# Editing an antibody Fv against a Myxococcus ABM domain-containing protein

Target, an ABM domain-containing protein from Myxococcus: MAVMVMVKLRSQSEYDAVARELVRRGVTSTALLSHVSAATDEGFLVVDIWPSRQAWEQFVSSKLEPCMKAVPGIARPEVRIFEAYNVGWPGRMAEAEEQPQAH

Starting Fv, numbered sequentially along each chain: VH: EVQLQQSGPELEKPGASVKISCKASGYKYDFFYINWVKQSNGKSLEWIGNIDFDTGGTSYNQKFKGRATLTVDKSSSTAYMQLKSLTSEDSAVYYCARSSWLLRQMRYWGQGTTLTVSS VL: DIQMTQSPASLSASVGETVTITCRASKNIFSSLAWYQQKQGKSPQLLVYNANLRAEGVPSRFSGSGSGTQFSLKINSLQPEDFGSYYCQHDSGNSYTFGGGTKLEIK

This is the structural model for those sequences.
């Protein structure tokens, strides 16, 4: 069962610092199906679609958590997880969708 | 597979100290916490605190601060909980349980260590 | 300091019945709530996390719901192996608090 994962960071600079740390550690691909991030009134929101909870949790344990804790002054993000009811990409008719990388 | 193996039962007198061990094995990842949980009278569960297995950083339930001391020995992959100034109210089963900073749920538990404090 | 109030403290039900256990947090914990099952003589085991997600291997007859301050665990079609104690736990912030537990007796 695919899951939608929402991660709320304090700022874009936190997001960018985590992304740089992922690259620095050679994390260039994941099982992630979709990755969207945007600034919001309350910080910086990441919305991911993962093929399963297990894929998400394995990524967290092996890659994401070490990277995030290596960023000086980083706060523990709010993380919310939902089982996906429907997953679709209306624009996919034009070409195969590239899998986004998790940050 | 992740396994947590605790030291055996302890019998102590009031005023003594005890040190319980929790050996972690079978893990694939470098980053986790060991939590300690007290179960009194086979019923209530209380979180004592946790320790970051990599850094040794600790967090404590205020109720146990000053009496409980959490440590790790990375070379033996073992976490320890020391509890001092024992009273009969410390008689309980003590569990270690693994979580992480983001995966906060206690997914893997040790088998428990029974502590009996009596005169 | 977030307090967790769990009810009922004990519950008797027959095989095949449906039961609901509730848990109330003293402050908004959003969805940061887990449920554990403890069979007699065994360690606790994670059943549900993030209020509504079943842990791996947990039968679909277990379902969690709620957010904010009100949460429930529903067990449909009770089986003999469901006997034991159930605990809610918040995992919001830097600490953990367990509910008082519910002892489920199959009758």
């Amino acid at each position: 069962m695919a899951v939608m994962v929402m991660v709320k960071l304090r700022s874009q600079s936190e997001y960018d610092a985590v992304a740089r740390e992922l690259v620095r550690r050679g994390v260039t691909s994941t099982a992630l199906l979709s990755h969207v991030s945007a600034a919001t009134d309350e910080g910086f929101l990441v919305v991911d679609i993962w093929p399963s909870r297990q894929a998400w949790e394995q990524f967290v344990s092996s890659k994401l958590e070490p990277c995030m804790k290596a960023v000086p002054g980083i706060a523990r993000p709010e993380v919310r997880i939902f089982e996906a009811y429907n997953v679709g990409w209306p624009g996919r008719m034009a070409e195969a969708e590239e899998q986004p990388q998790a940050h | 597979e992740v396994q947590l193996q605790q030291s055996g039962p302890e019998l102590e007198k009031p005023g003594a100290s005890v040190k319980i061990s929790c050996k972690a094995s079978g893990y694939k990842y470098d980053f986790f916490y060991i939590n300690w949980v007290k179960q009194s009278n086979g019923k209530s569960l209380e979180w004592i605190g946790n320790i970051d297995f990599d850094t040794g950083g600790t967090s404590y339930n205020q109720k146990f601060k000053g009496r409980a001391t959490l440590t790790v020995d990375k070379s033996s992959s073992t976490a320890y909980m020391q509890l001092k100034s024992l009273t009969s109210e410390d008689s309980a089963v003590y569990y270690c349980a693994r979580s992480s900073w983001l995966l906060r749920q206690m997914r893997y538990w040790g088998q428990g260590t029974t502590l009996t404090v009596s005169s | 300091d977030i307090q967790m109030t769990q009810s009922p403290a004990s519950l008797s039900a027959s095989v095949g019945e449906t039961v609901t256990i509730t848990c109330r947090a003293s402050k908004n914990i959003f969805s940061s709530l887990a449920w554990y099952q403890q069979k007699q003589g065994k360690s606790p085991q994670l059943l549900v996390y993030n209020a509504n997600l079943r842990a791996e291997g947990v039968p679909s007859r277990f379902s969690g719901s709620g957010s904010g301050t009100q949460f429930s665990l529903k067990i449909n079609s009770l089986q003999p192996e469901d006997f034991g104690s159930y605990y809610c736990q918040h995992d919001s912030g830097n600490s953990y608090t367990f509910g008082g537990g519910t002892k489920l007796e199959i009758k």

All structures and outcomes here are computed predictions, not experimental measurements.

## Trial 1

The edits are W to H at VH position 101 and, in VL, L to Q at 53, R to Y at 54 and G to W at 93. Against the starting parent sequence, they lose heavily on predicted binding. The variant cannot be placed reliably. VH W101 lies against target M68, K69 and P77, which the smaller histidine may cover poorly, but any of the edits could be responsible.

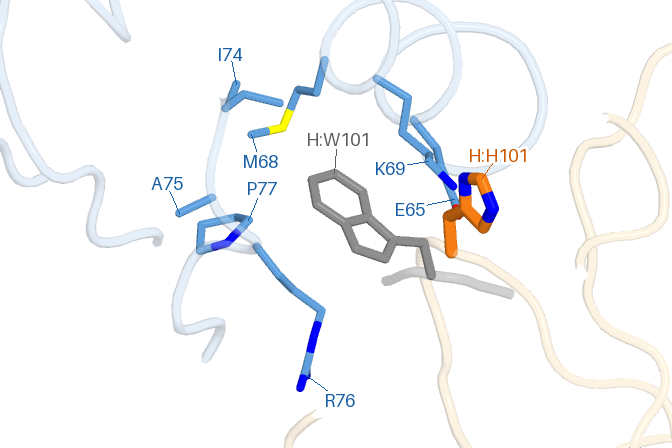
W (gray) to H (orange) at VH position 101, overlaid on the parent pose, with target M68, K69, R76 and P77 in blue. Only one of the repeated predictions is pictured each time, with dashes for its possible hydrogen bonds; some don't hold up in repeat predictions, and the text doesn't count them.

## Trial 2

With Y to F at VL position 49, the binder is predicted to underperform the parent sequence. This framework tyrosine rests against target R53 and hydrogen-bonds to target E57. The new pose is uncertain, but phenylalanine lacks only the hydroxyl, suggesting that this bond matters.

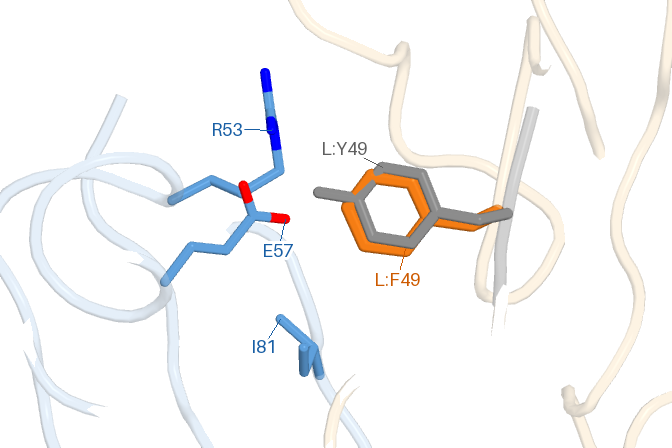
Y to F at VL position 49, with target R53, E57 and I81.

## Trial 3

For F to W at VH position 31 with N to K at VL position 50, the prediction is much weaker binding. In the parent, VH F31 touches target P66 and VL N50 hydrogen-bonds to the target I81 backbone. Either larger replacement might fit badly, though no dependable pose shows how.

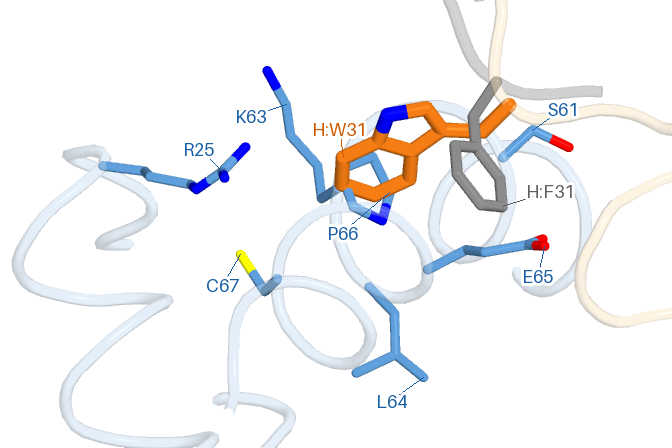
F to W at VH position 31, overlaid on the parent pose, with target E65 and P66.

## Trial 4

Against the parent sequence, F to D at VH position 31 roughly ties on predicted binding and is not kept. Aspartate trades contact with target P66 for a salt bridge to target K69, but sits near the negative target E65. The gain and costs plausibly cancel.

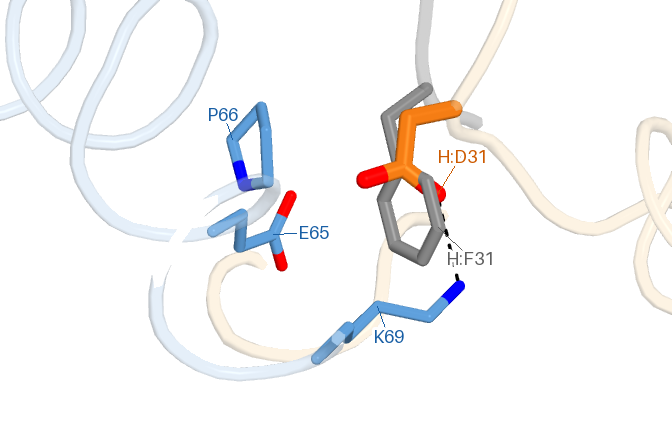
F to D at VH position 31, with target E65, P66 and K69.

## Trial 5

VH takes Y to Q at position 29 and S to E at 100; VL takes Y to G at 49 and N to V at 94. With these included, the binder is expected to fall far below the parent sequence. Its placement is unresolved. VH S100 hydrogen-bonds to target E65, which could repel glutamate, and glycine removes the VL Y49 side chain that meets target R53 and E57.

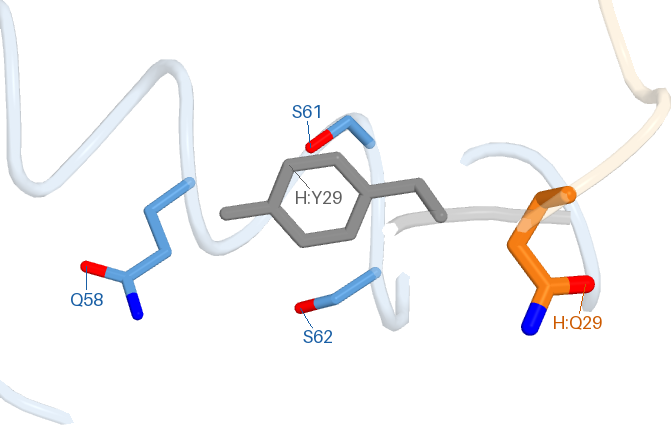
Y to Q at VH position 29, with target Q58, S61 and S62.

## Trial 6

For Y to N at VH position 29 with A to N at VL position 55, modelled binding is far worse. Originally, VH Y29 leans on target Q58 and S62, while VL A55 only grazes target R53. Without a trustworthy pose, the contacts do not explain the drop.

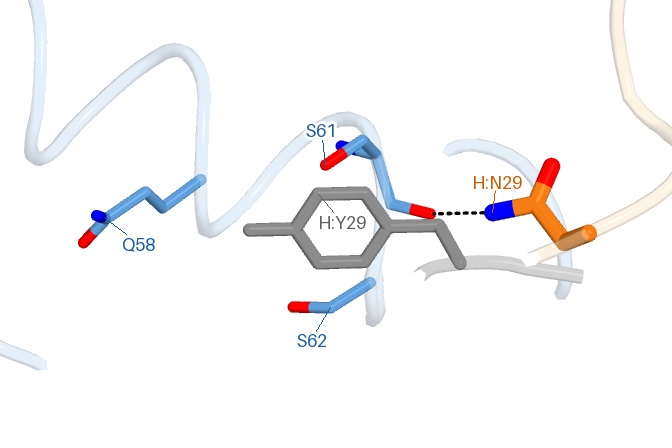
Y to N at VH position 29, with target Q58, S61 and S62.

## Trial 7

Against the parent sequence, F to W at VH position 31 with R to S at VH position 107 loses badly on predicted binding. The pose is unclear, but serine cannot keep the salt bridge from VH R107 to target E57. Tryptophan's own effect is again not isolated.

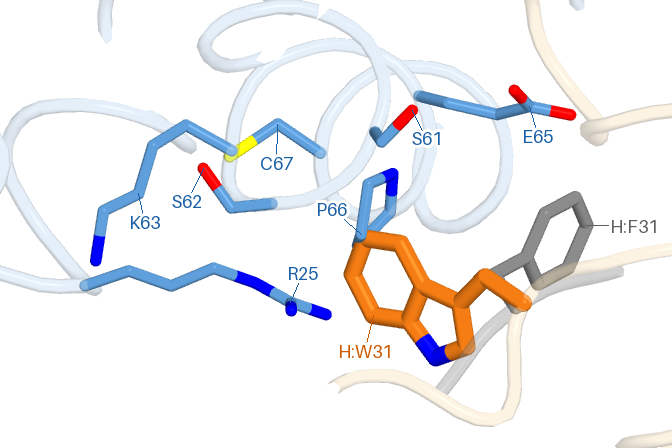
F to W at VH position 31, overlaid on the parent pose, with target S62, E65 and P66.

## Trial 8

VH takes Y to M at position 29, Y to T at 33 and L to T at 102; VL takes N to T at 50. Carrying these, the binder is predicted to trail the parent sequence widely. No reliable structure emerges. Threonine may underfill the site of VH L102 against target V60, L64 and P77, and may be too short to replace the hydrogen bond from VH Y33 to target K69.

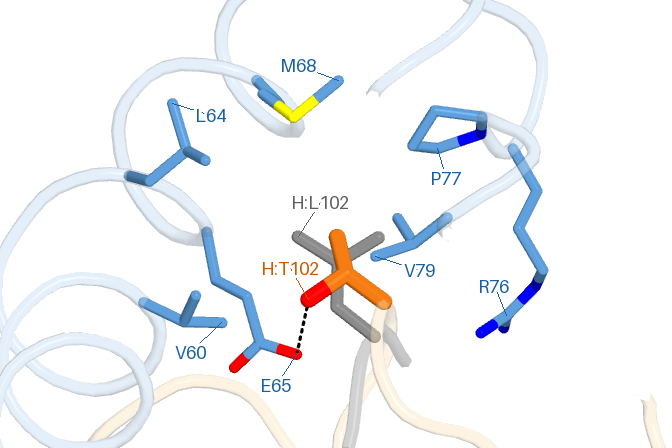
L to T at VH position 102, with target V60, L64, M68 and P77.

## Trial 9

VH takes F to Y at position 31 and M to F at 106; VL takes F to Y at 30 and S to N at 31. The prediction is stronger binding, and this becomes the parent sequence.

VL Y30 now reaches target R80. VL N31 meets target F82 and hydrogen-bonds to the target I81 backbone, a bond VL N50 gives up. VH Y31 stays on target P66, VH F106 makes no lasting contact, and VH W101 loses its packing against target E65. Wider coverage of the target strand may explain the gain.

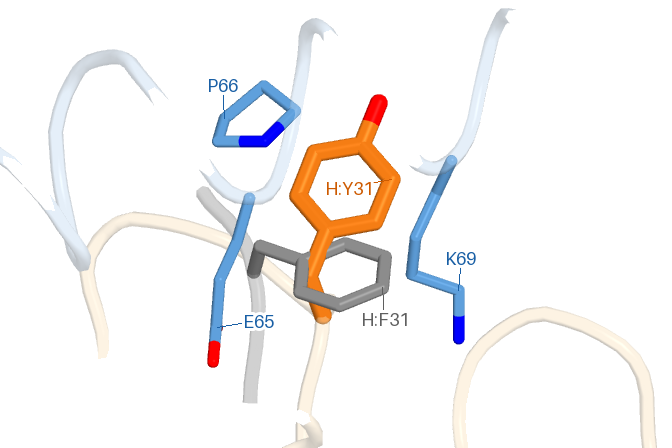
F to Y at VH position 31, with target E65, P66 and K69.

## Trial 10

VH takes W to Y at position 101 and L to M at 103; VL takes S to L at 32 and R to L at 54. Against the parent sequence, the set wins on predicted binding and is carried forward.

VH Y101 keeps much of tryptophan's footprint and adds a backbone hydrogen bond to target R76. VL L32 lies against target E78 and R80, whereas serine had no stable contact. VH M103 and VL L54 preserve their predecessors' contacts. Nearby, VH Y33 and S100 engage target R76, and VH D54 gains a salt bridge to target K69. The benefit may be shared.

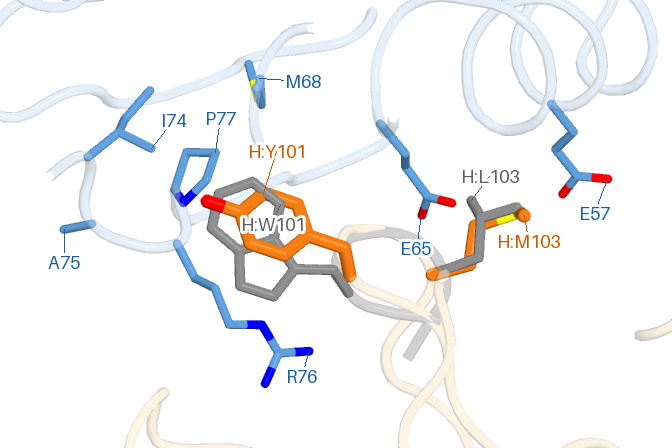
W to Y at VH position 101 and L to M at 103, with target E57, E65, M68 and R76.

## Trial 11

With Y to W at VL position 49, the binder is expected to underperform the parent sequence. Tryptophan touches target R53 and I81 but loses tyrosine's hydrogen bonds to target R53 and E57, and VH M103 leaves target V60. As in trial 2, a ring without the hydroxyl seems insufficient.

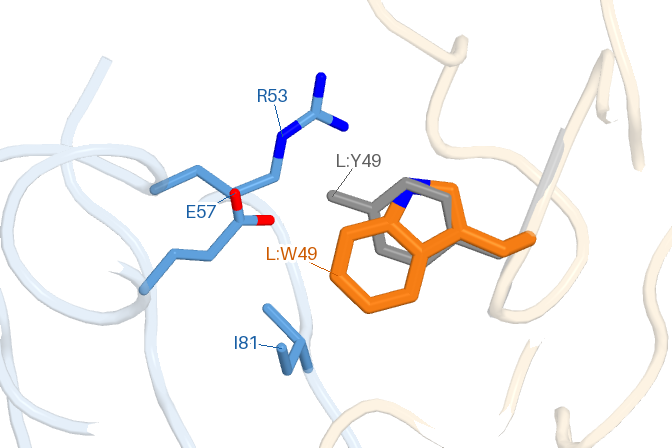
Y to W at VL position 49, with target R53, E57 and I81.

## Trial 12

VH takes Y to H at position 29, Y to R at 31 and R to S at 104; VL takes Y to A at 49. The computed result is far weaker binding. The new contacts are unknown, but alanine cannot make the VL Y49 hydrogen bonds, and VH R31 may be repelled by target K69.

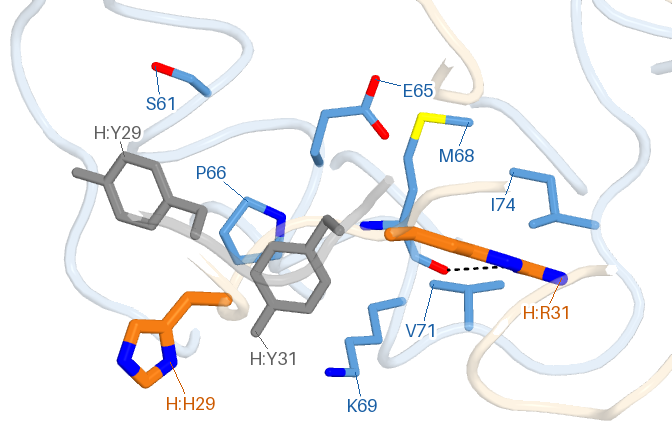
Y to R at VH position 31 and Y to H at 29, with target S61, E65, P66 and K69.

## Trial 13

VH takes Y to R at position 29, D to I at 54 and L to G at 102; VL takes L to Q at 54. Against the parent sequence, these lose by a wide margin on predicted binding. No convincing pose results. Plausible costs are the VH D54 salt bridge to target K69 and the hydrophobic contact of VH L102 with target V60, L64, M68 and V79.

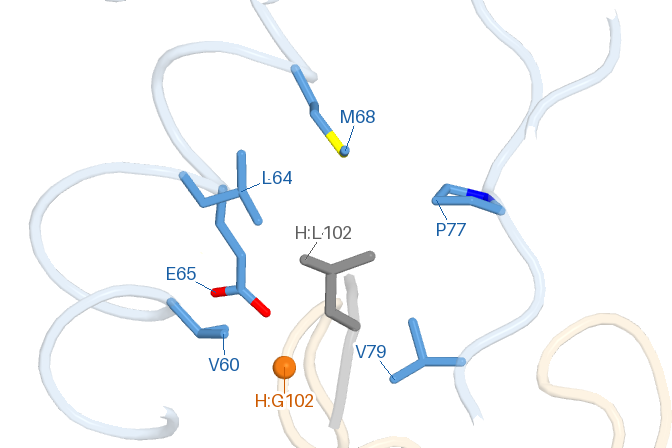
L to G at VH position 102, overlaid on the parent pose, with target V60, L64, M68 and V79.

## Trial 14

With S to A at VH position 99 and Q to E at VH position 105, the binder is predicted to outbind the parent sequence, and both edits stay. VH A99 merely brushes target R76, and VH 105 has no persistent target contact before or after. The contacts leave this gain unexplained.

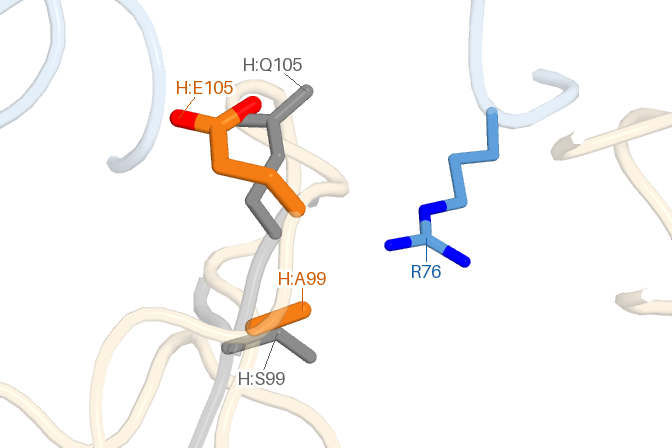
S to A at VH position 99 and Q to E at 105, with target R76.

## Trial 15

For Y to N at VH position 29, the prediction is better binding, and the edit is kept. Tyrosine by now only skims target S61, whereas asparagine's compact amide hydrogen-bonds to that residue's backbone and to target E65, probably explaining the gain. VH M103 also reaches target I81. The loss in trial 6 may therefore reflect the accompanying VL edit or the different parent.

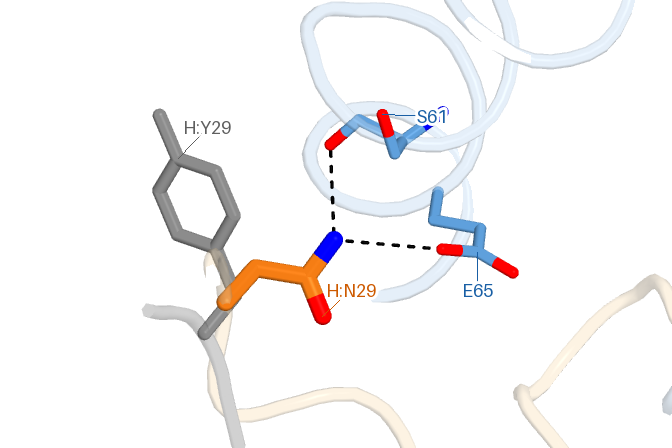
Y to N at VH position 29, with target S61 and E65.

## What this target wants

The best design combines trials 9, 10, 14 and 15 and is predicted to bind far better than the start: VH: EVQLQQSGPELEKPGASVKISCKASGYKNDYFYINWVKQSNGKSLEWIGNIDFDTGGTSYNQKFKGRATLTVDKSSSTAYMQLKSLTSEDSAVYYCARASYLMREFRYWGQGTTLTVSS VL: DIQMTQSPASLSASVGETVTITCRASKNIYNLLAWYQQKQGKSPQLLVYNANLLAEGVPSRFSGSGSGTQFSLKINSLQPEDFGSYYCQHDSGNSYTFGGGTKLEIK

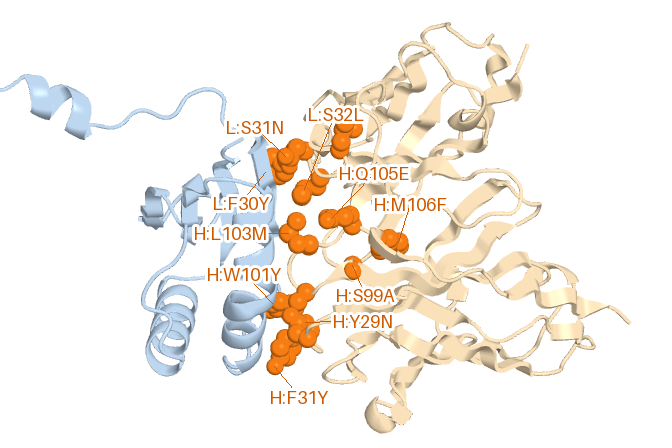
The final complex, with the target pale blue, the binder pale orange and changed side chains as orange spheres.

The predictions favor a CDR-H3 with an aromatic at VH 101 and leucine at VH 102, covering the hydrophobic patch around target L64, M68 and P77. Polar partners surround it: VH N29 and S100 for target E65, acidic VH D52 and D54 for target K69, and basic VH R107 for target E57.

In VL, they favor tyrosine at 49, hydrogen-bonding to target R53 and E57. An aromatic, an amide and a leucine at VL 30 to 32 cover the target strand from E78 to F82, though these edits are tested only in groups.

The predictions argue most directly against losing the VL Y49 hydroxyl. With less certainty, because other edits accompany them, they also disfavor shrinking VH L102, removing salt bridges, and placing tryptophan at VH 31.